The target is a UspA-family nucleotide-binding universal stress protein from Propionibacteriales.

Target sequence: MRLAVWVTEGTWPATIDAARDLIGDDQAEVMLIHVLEAGRPPREGFGSLMGRGRVRRSEEQLHQWSEEAAQQMLDQAAERLGRPATVRLETGFPERIVTAVADEVDYLVIGRDGDRSRLGPHSLGKHTRFVVDHAPCRVLLIWPGDVPSSGSLPPPPPDR

Starting antibody Fv, numbered sequentially along each chain: VH: QVQLVQSGAEVKKPGASVKVSCKASGYTFTMYLMNWVRQAPGQGLEWMGDIFPNNGKTQYDKKFQGRVTMTRDTSISTAYMELSRLRSDDTAVYYCAREKLNPEILTGFDVWGQGTTVTVSS VL: DIQMTQSPSFLSASVGDRVTITCRASQGIDSYLAWYQQKPEKAPKRLIYAASSLASGVPSRFSGSGSGTEFTLTISSLQPEDFATYYCQQLVDDPVTFGQGTKLEIK

Here is the predicted structure of the unmutated complex.
């Protein structure tokens, strides 16, 4: 069984637990992946501000700190998983990278990262929605905390 | 739900110190910068400094250098700002504010605490 | 320090009006500017970042434009809940600085 867990902040303890439950005692190749979202590059980036000498924080420092924090989260996720896993930290467009990873595995474990106070389509962020719709593998989609009650269902869309 | 909850209002005398807390919830505390901003009565917003909770590194506005200390406790997801040698013109509302750590885009402060009123009077 | 100067400092407008607030930086800041709304006794709320990107949950009647040293915030059709004080902010230079604010009142 080849399994990827999309490790995202606020969801990963639940997705790691779900991955562990799915594998049970079986043999598995597990990948833990996090994607640092690249912003839309500014038209000229920080390069247009280079040489001012008063820049609040350098691009290199921000990049290093982002990677250090994300790696710590991945390390905590790997420890919680409690079995060998490949750890990948990527930078780029989450929906493209995670969809590409989905082509390499049998299962992709994803947490609901949107509005978790009620049932419905808003429980998924936009990148997560894209991956759920396009992943070429089996997807295990997890509520990271308490599941909202069925009383939170939105009314059906009105007739036109 | 992302939330920053600050400690309650404080009344201090000149020369004292104040320590304001900011408890984060609903997100990974160590993945975002934490800023401190104050607002004197009827005045605008004044940035005091920031801390990166992951490593504890700080940057302070020169106006507060030597009087301000920003710290954090990652085990309880809480940031602190301490201002010493208080003066009457330190009377203000003090805010903590979260900032996304993004090397390619500066996004400003997306989540703010409710503010802590600090009154310095004789 | 980069000074951020807003104009006007005070603005009176009616519901339904198109409102424009200007922010000028004393040095070029590319597009690294944010706009905030603050209602009395409340914390500021981010409206715009990167000069023109609308923050999540902010109504589409708000828009931002500009780069370099001159920036504008526009409210296309003023609503009752938009009466507040507005601040621009640069994030590039140490220290971070805000504009002095623009108070928008109903009239």
């Amino acid at each position: 069984m080849r399994l990827a867990v999309w490790v995202t902040e606020g969801t990963w303890p639940a997705t790691i637990d779900a991955a562990r439950d799915l594998i049970g005692d079986d043999q598995a190749e597990v990948m833990l992946i996090h994607v640092l979202e690249a912003g839309r590059p500014p038209r000229e980036g920080f390069g247009s501000l280079m040489g001012r000498g008063r820049v609040r924080r350098s691009e290199e420092q921000l990049h290093q700190w982002s990677e250090e924090a994300a790696q710590q989260m991945l390390d905590q996720a790997a420890e919680r998983l409690g079995r060998p896993a490949t750890v990948r930290l990527e930078t780029g467009f989450p929906e493209r990278i995670v969809t590409a990873v989905a082509d390499e595995v049998d299962y992709l474990v994803i947490g609901r990262d949107g509005d978790r106070s009620r049932l419905g389509p808003h429980s998924l962020g936009k990148h997560t929605r894209f991956v759920v719709d396009h992943a070429p593998c089996r997807v295990l989609l997890i509520w990271p905390g308490d599941v909202p009650s069925s009383g939170s269902l939105p009314p059906p869309p009105p007739d036109r | 739900q992302v939330q920053l909850v600050q400690s309650g209002a404080e009344v201090k005398k000149p020369g004292a110190s104040v320590k304001v807390s900011c408890k984060a919830s609903g997100y990974t505390f160590t993945m975002y910068l934490m800023n401190w901003v104050r607002q004197a009565p009827g005045q605008g917003l004044e940035w005091m400094g920031d801390i990166f909770p992951n490593n504890g590194k700080t940057q302070y506005d020169k106006k507060f250098q030597g009087r301000v200390t920003m710290t954090r406790d990652t085990s309880i997801s809480t940031a602190y700002m301490e201002l010493s040698r208080l003066r009457s013109d330190d009377t203000a509302v003090y805010y903590c504010a979260r900032e996304k750590l993004n090397p390619e885009i500066l996004t400003g402060f997306d989540v703010w605490g409710q503010g802590t009123t600090v009154t310095v009077s004789s | 320090d980069i000074q951020m100067t807003q104009s006007p400092s005070f603005l009176s407008a009616s519901v339904g009006d198109r409102v424009t607030i200007t922010c000028r930086a004393s040095q070029g800041i590319d597009s690294y500017l944010a706009w905030y709304q603050q209602k009395p006794e409340k914390a500021p709320k981010r409206l715009i970042y990167a000069a023109s990107s609308l923050a999540s949950g902010v109504p589409s009647r708000f828009s931002g434009s500009g780069s370099g040293t001159e920036f504008t915030l526009t409210i296309s059709s003023l609503q009752p809940e938009d009466f507040a004080t507005y601040y621009c902010q640069q994030l590039v230079d140490d220290p971070v600085t805000f504009g002095q604010g623009t108070k928008l009142e109903i009239k």

Every structure and binding effect described here is a computer prediction, and none has been measured.

What happens when the starting design takes the change heavy L101D, in CDR-H3?

Result: The modelled interface deteriorates sharply. The leucine rests against target W65 and S66, and its backbone hydrogen-bonds to S66. With aspartate, no reliable binding arrangement emerges, plausibly because a charge is costly to bury beside a tryptophan ring.

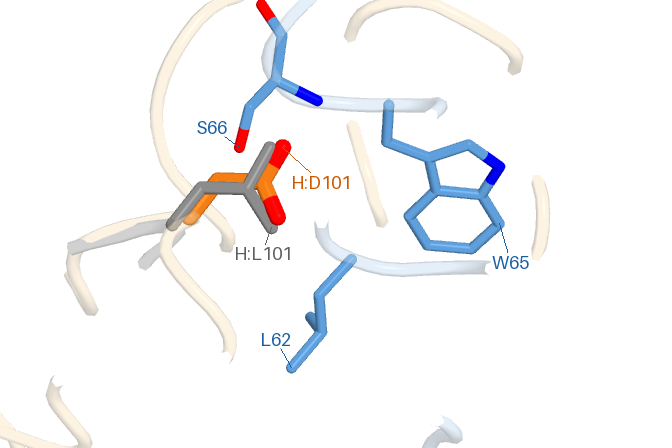
Heavy L101D laid onto the earlier pose near target L62, W65 and S66, with the old side chain gray, the new one orange and target residues blue. In every panel, a dashed line is a polar contact in that particular model; the text counts only contacts that most of the models share.

How does heavy N35I/N54S/L101Y fare, with a change in each heavy CDR?

Result: The combination is predicted to be harmful. Heavy I35 loses the asparagine's hydrogen bond to target R56, while heavy S54 preserves the contacts with target A69 and Q72. Heavy Y101 lies against target L62 instead of W65 and S66, and the antibody shifts. No single change can be blamed.

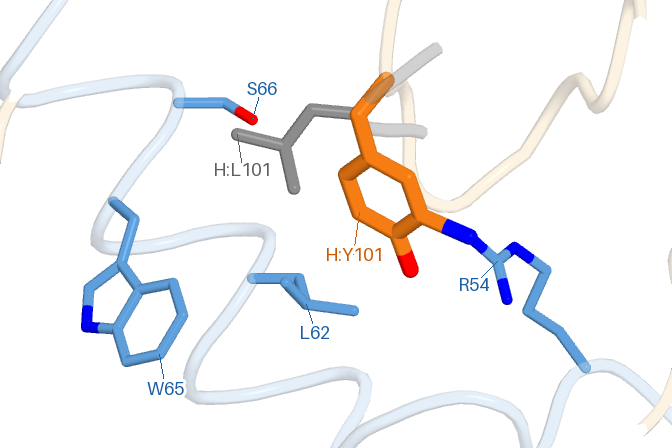
Heavy L101Y with target R54, L62, W65 and S66.

What about heavy N55S, in CDR-H2?

Result: The modelled interface deteriorates. The asparagine only grazes target W65, and serine makes no lasting contact. So small a difference does not readily explain the outcome.

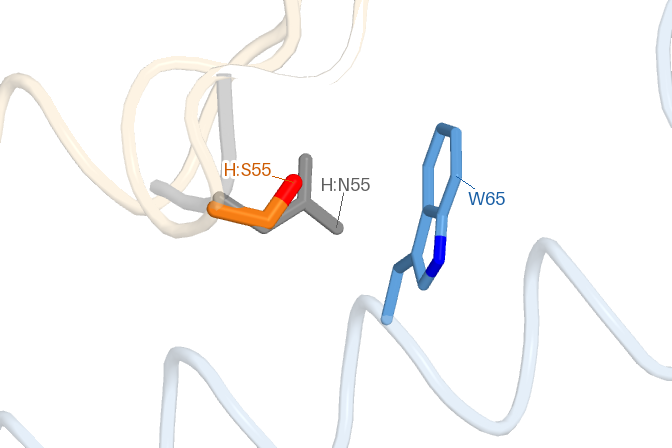
Heavy N55S beside target W65.

Suppose that change has company, as heavy M31S/N55S/I105L?

Result: This step is also predicted to be harmful. In CDR-H1, heavy M31 nestles against target A70 and M73, a nonpolar patch that serine seems too short to cover. In CDR-H3, leucine loses the contact of heavy I105 with target G39. Since heavy N55S is unfavorable alone, the cost of these other losses is uncertain.

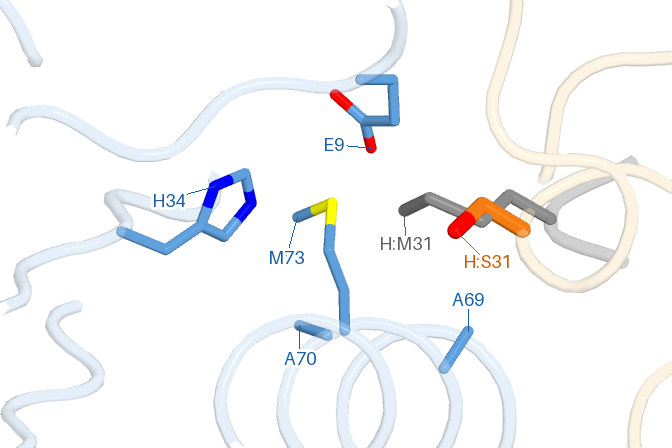
Heavy M31S with target E9, A69, A70 and M73.

What does heavy L101Y do by itself?

Result: It is predicted to be very harmful. The leucine's packing on target W65 and S66 gives way to a complex that cannot be modelled with confidence. The ring may be too bulky for the original arrangement, which would fit the shift seen when it came with other changes.

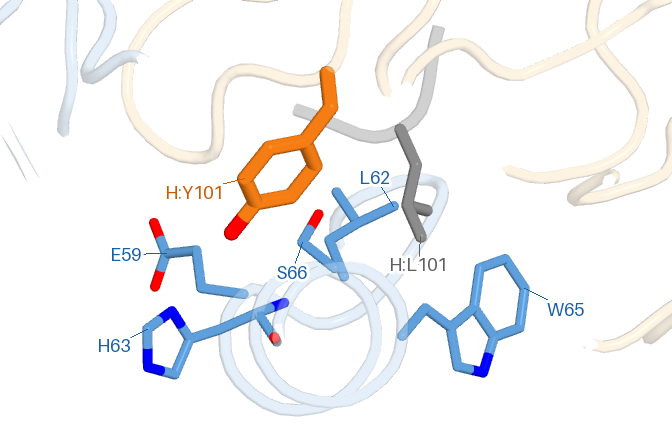
Heavy L101Y among target E59, L62, H63, W65 and S66.

How does the design respond to heavy Y32V/light D94W, in CDR-H1 and CDR-L3?

Result: The modelled interface deteriorates greatly. Valine loses the tyrosine's hydrogen bond and packing with target E9. Light D94 has a backbone hydrogen bond to target R54 and leans on R56, whereas tryptophan leans on target R57. Either loss of polar contact could be responsible.

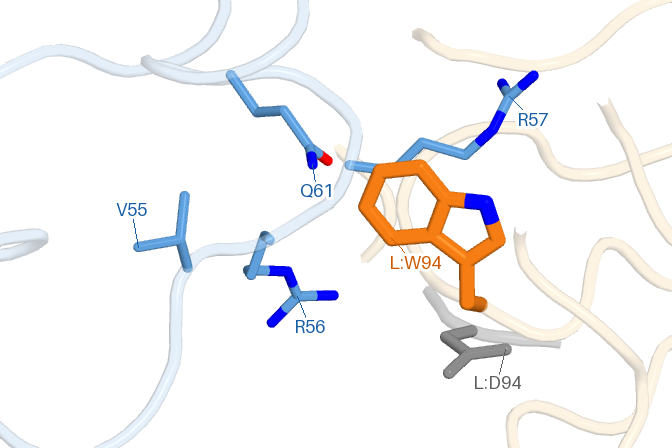
Light D94W near target V55, R56, R57 and Q61, with the old binder laid onto the new pose.

What would you expect from heavy N35Y/heavy Q59D/light D30T?

Result: The step is predicted to be harmless, but no improvement. Heavy D59 forms a salt bridge with target R56, while heavy position 35 loses its hydrogen bond to that arginine and heavy E99 loses its salt bridge. In CDR-L1, threonine removes a negative charge near target E44 and rests against E44 and L49. Gains and losses may cancel, and the starting design remains the parent sequence.

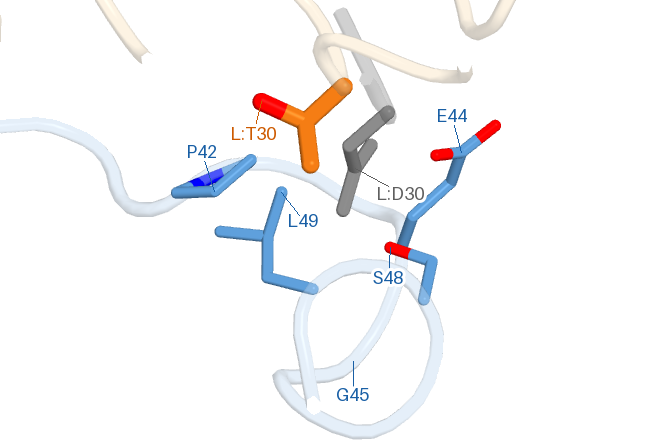
Light D30T with target E44, S48 and L49.

And heavy L33F/light D94E, in CDR-H1 and CDR-L3?

Result: The modelled interface improves. Heavy L33 packs only against target W65, but phenylalanine also reaches target R57 and L62. Light E94 keeps the backbone hydrogen bond to target R54 and adds a salt bridge to it. Both changes extend reach while preserving chemical character, which may be why the pair suits this surface. Both enter the parent sequence.

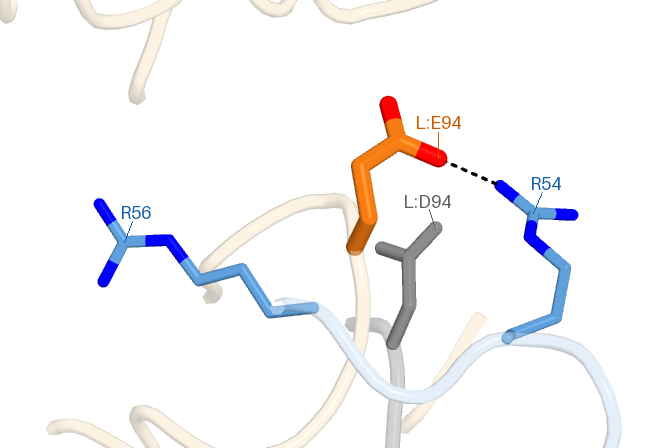
Light D94E beside target R54 and R56.

On this background, what does heavy N54V do in CDR-H2?

Result: It is predicted to be helpful. In the current parent sequence the asparagine touches target A69 without its earlier hydrogen bond to Q72. Valine packs against both, suggesting that a compact nonpolar group serves better than an amide with no bond to the target. The change is kept.

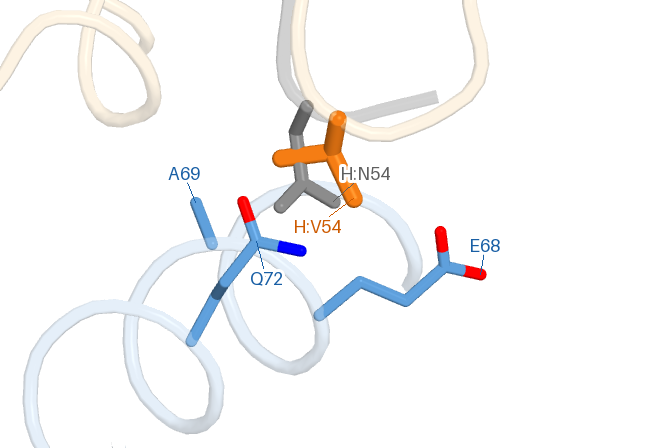
Heavy N54V with target E68, A69 and Q72.

What if the same position then takes heavy V54H?

Result: The modelled interface deteriorates. Histidine retains the valine's contacts, adds target E68 and hydrogen-bonds to Q72, so the local picture does not explain the decline. The cost may lie elsewhere, as heavy T28 and T30 lose hydrogen bonds to target E9 and Q76, respectively. Valine stays.

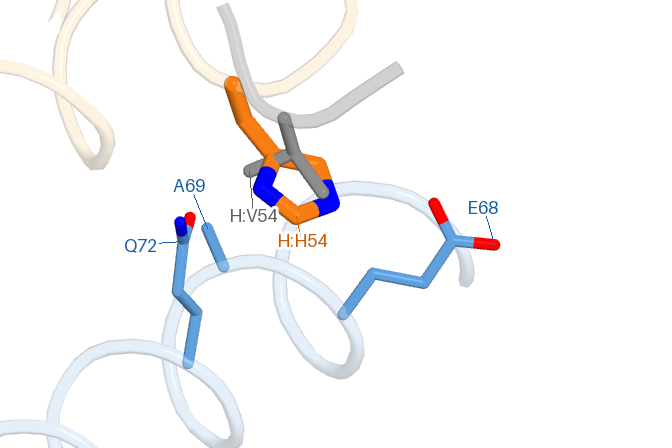
Heavy V54H with target E68, A69 and Q72.

How about heavy V54H/heavy E99L/light D30N?

Result: Together these are predicted to be helpful. Histidine makes the same contacts as before, but the antibody shifts, and heavy T28 pairs its backbone with that of target E9. In CDR-H3, heavy L99 gives up salt bridges to target R56 and R57, while light N30 loses a hydrogen bond to target S48. Because histidine alone is unfavorable, the gain appears to need one or both of the changes that remove an acid, perhaps by letting the antibody resettle. All three join the parent sequence.

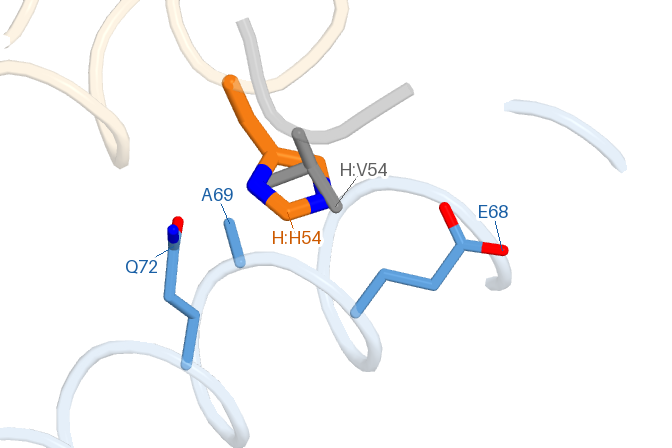
Heavy V54H facing target E68, A69 and Q72.

Where does heavy H54G/light E94D lead?

Result: The modelled interface deteriorates severely. Glycine surrenders the histidine's packing along target E68, A69 and Q72, along with its hydrogen bond. Light E94 only brushes the target in the shifted parent sequence, and aspartate gains a salt bridge to target R56. That apparently cannot offset the losses, which include the hydrogen bonds from heavy T28 to target E9 and W12.

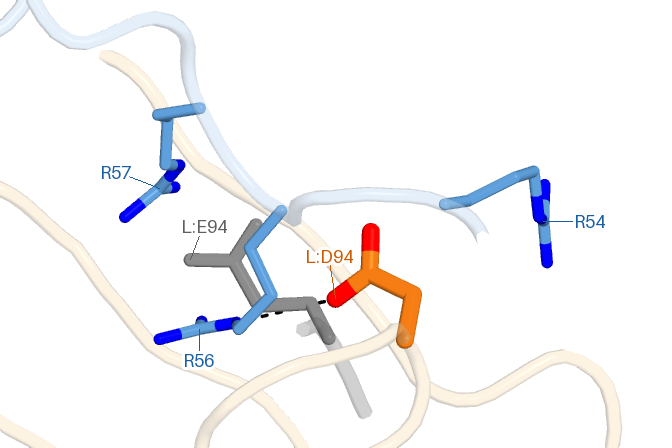
Light E94D with target R54, R56 and R57.

What follows from heavy M31I/H54N?

Result: The pair is predicted to be very harmful. Heavy M31 spans target E9, A69, A70 and M73, and heavy H54 covers the adjoining helix surface. With both replaced, the antibody has no dependable placement. Branched isoleucine may fit less well than flexible methionine, but the two effects cannot be separated.

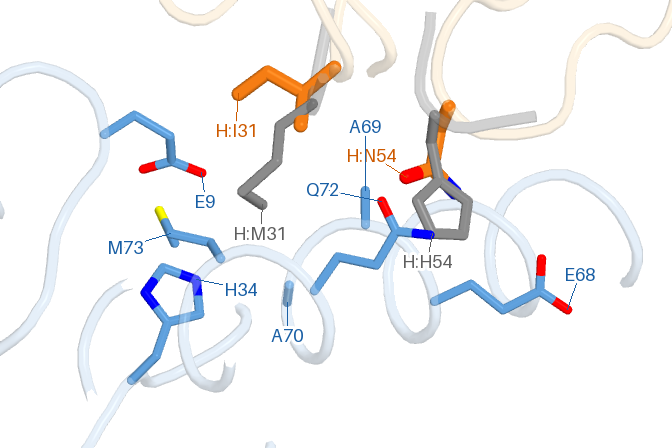
Heavy M31I/H54N with target E9, E68, A69, A70, Q72 and M73.

How does heavy Y27N/H54Y/Q59I compare with the parent sequence?

Result: A large deterioration appears in the modelled interface. Heavy Y54 keeps the histidine's packing but lacks its hydrogen bond to target Q72. Heavy N27 meets target P13 where tyrosine skimmed E9 and G10, and heavy I59 adds contact with target R56. Heavy T28 again loses its hydrogen bonds to target E9 and W12, possibly the more serious cost.

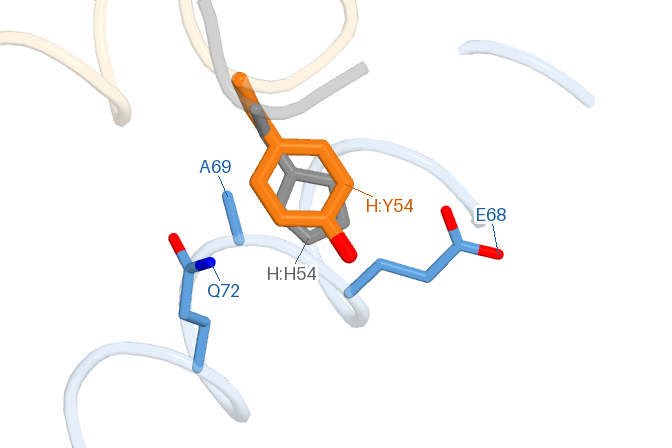
Heavy H54Y beside target E68, A69 and Q72.

The best design carries heavy L33F/N54H/E99L and light D30N/D94E. Its interface is modelled with confidence and is predicted to be far better than that of the start.

Final sequence: VH: QVQLVQSGAEVKKPGASVKVSCKASGYTFTMYFMNWVRQAPGQGLEWMGDIFPHNGKTQYDKKFQGRVTMTRDTSISTAYMELSRLRSDDTAVYYCARLKLNPEILTGFDVWGQGTTVTVSS VL: DIQMTQSPSFLSASVGDRVTITCRASQGINSYLAWYQQKPEKAPKRLIYAASSLASGVPSRFSGSGSGTEFTLTISSLQPEDFATYYCQQLVDEPVTFGQGTKLEIK

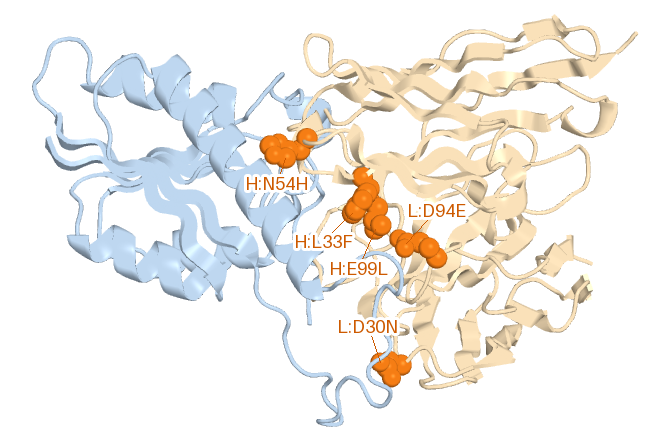
The final complex, with the target pale blue, the binder pale orange and side chains that differ from the start as orange spheres.

What, then, does this target want from a binder? The predictions favor nonpolar and aromatic cover along the target helix from L62 to M73, supplied by heavy M31, F33, F52 and L101, with heavy N55 retained beside target W65. Heavy position 54 suits valine, or histidine when accompanied by heavy L99 and light N30.

Around that core, they favor hydrogen bonds from heavy T28 to target E9 and W12, with heavy Y32 packing against that glutamate and heavy K100 pairing with its charge. Salt bridges to the target's arginine-rich loop appear more negotiable, although heavy D50 keeps one with target R57.

The predictions argue against aspartate or tyrosine at heavy 101, and against combinations that strip packing from heavy 31 or 54 or loosen heavy T28. They favor an added local contact only when the interface as a whole fits better.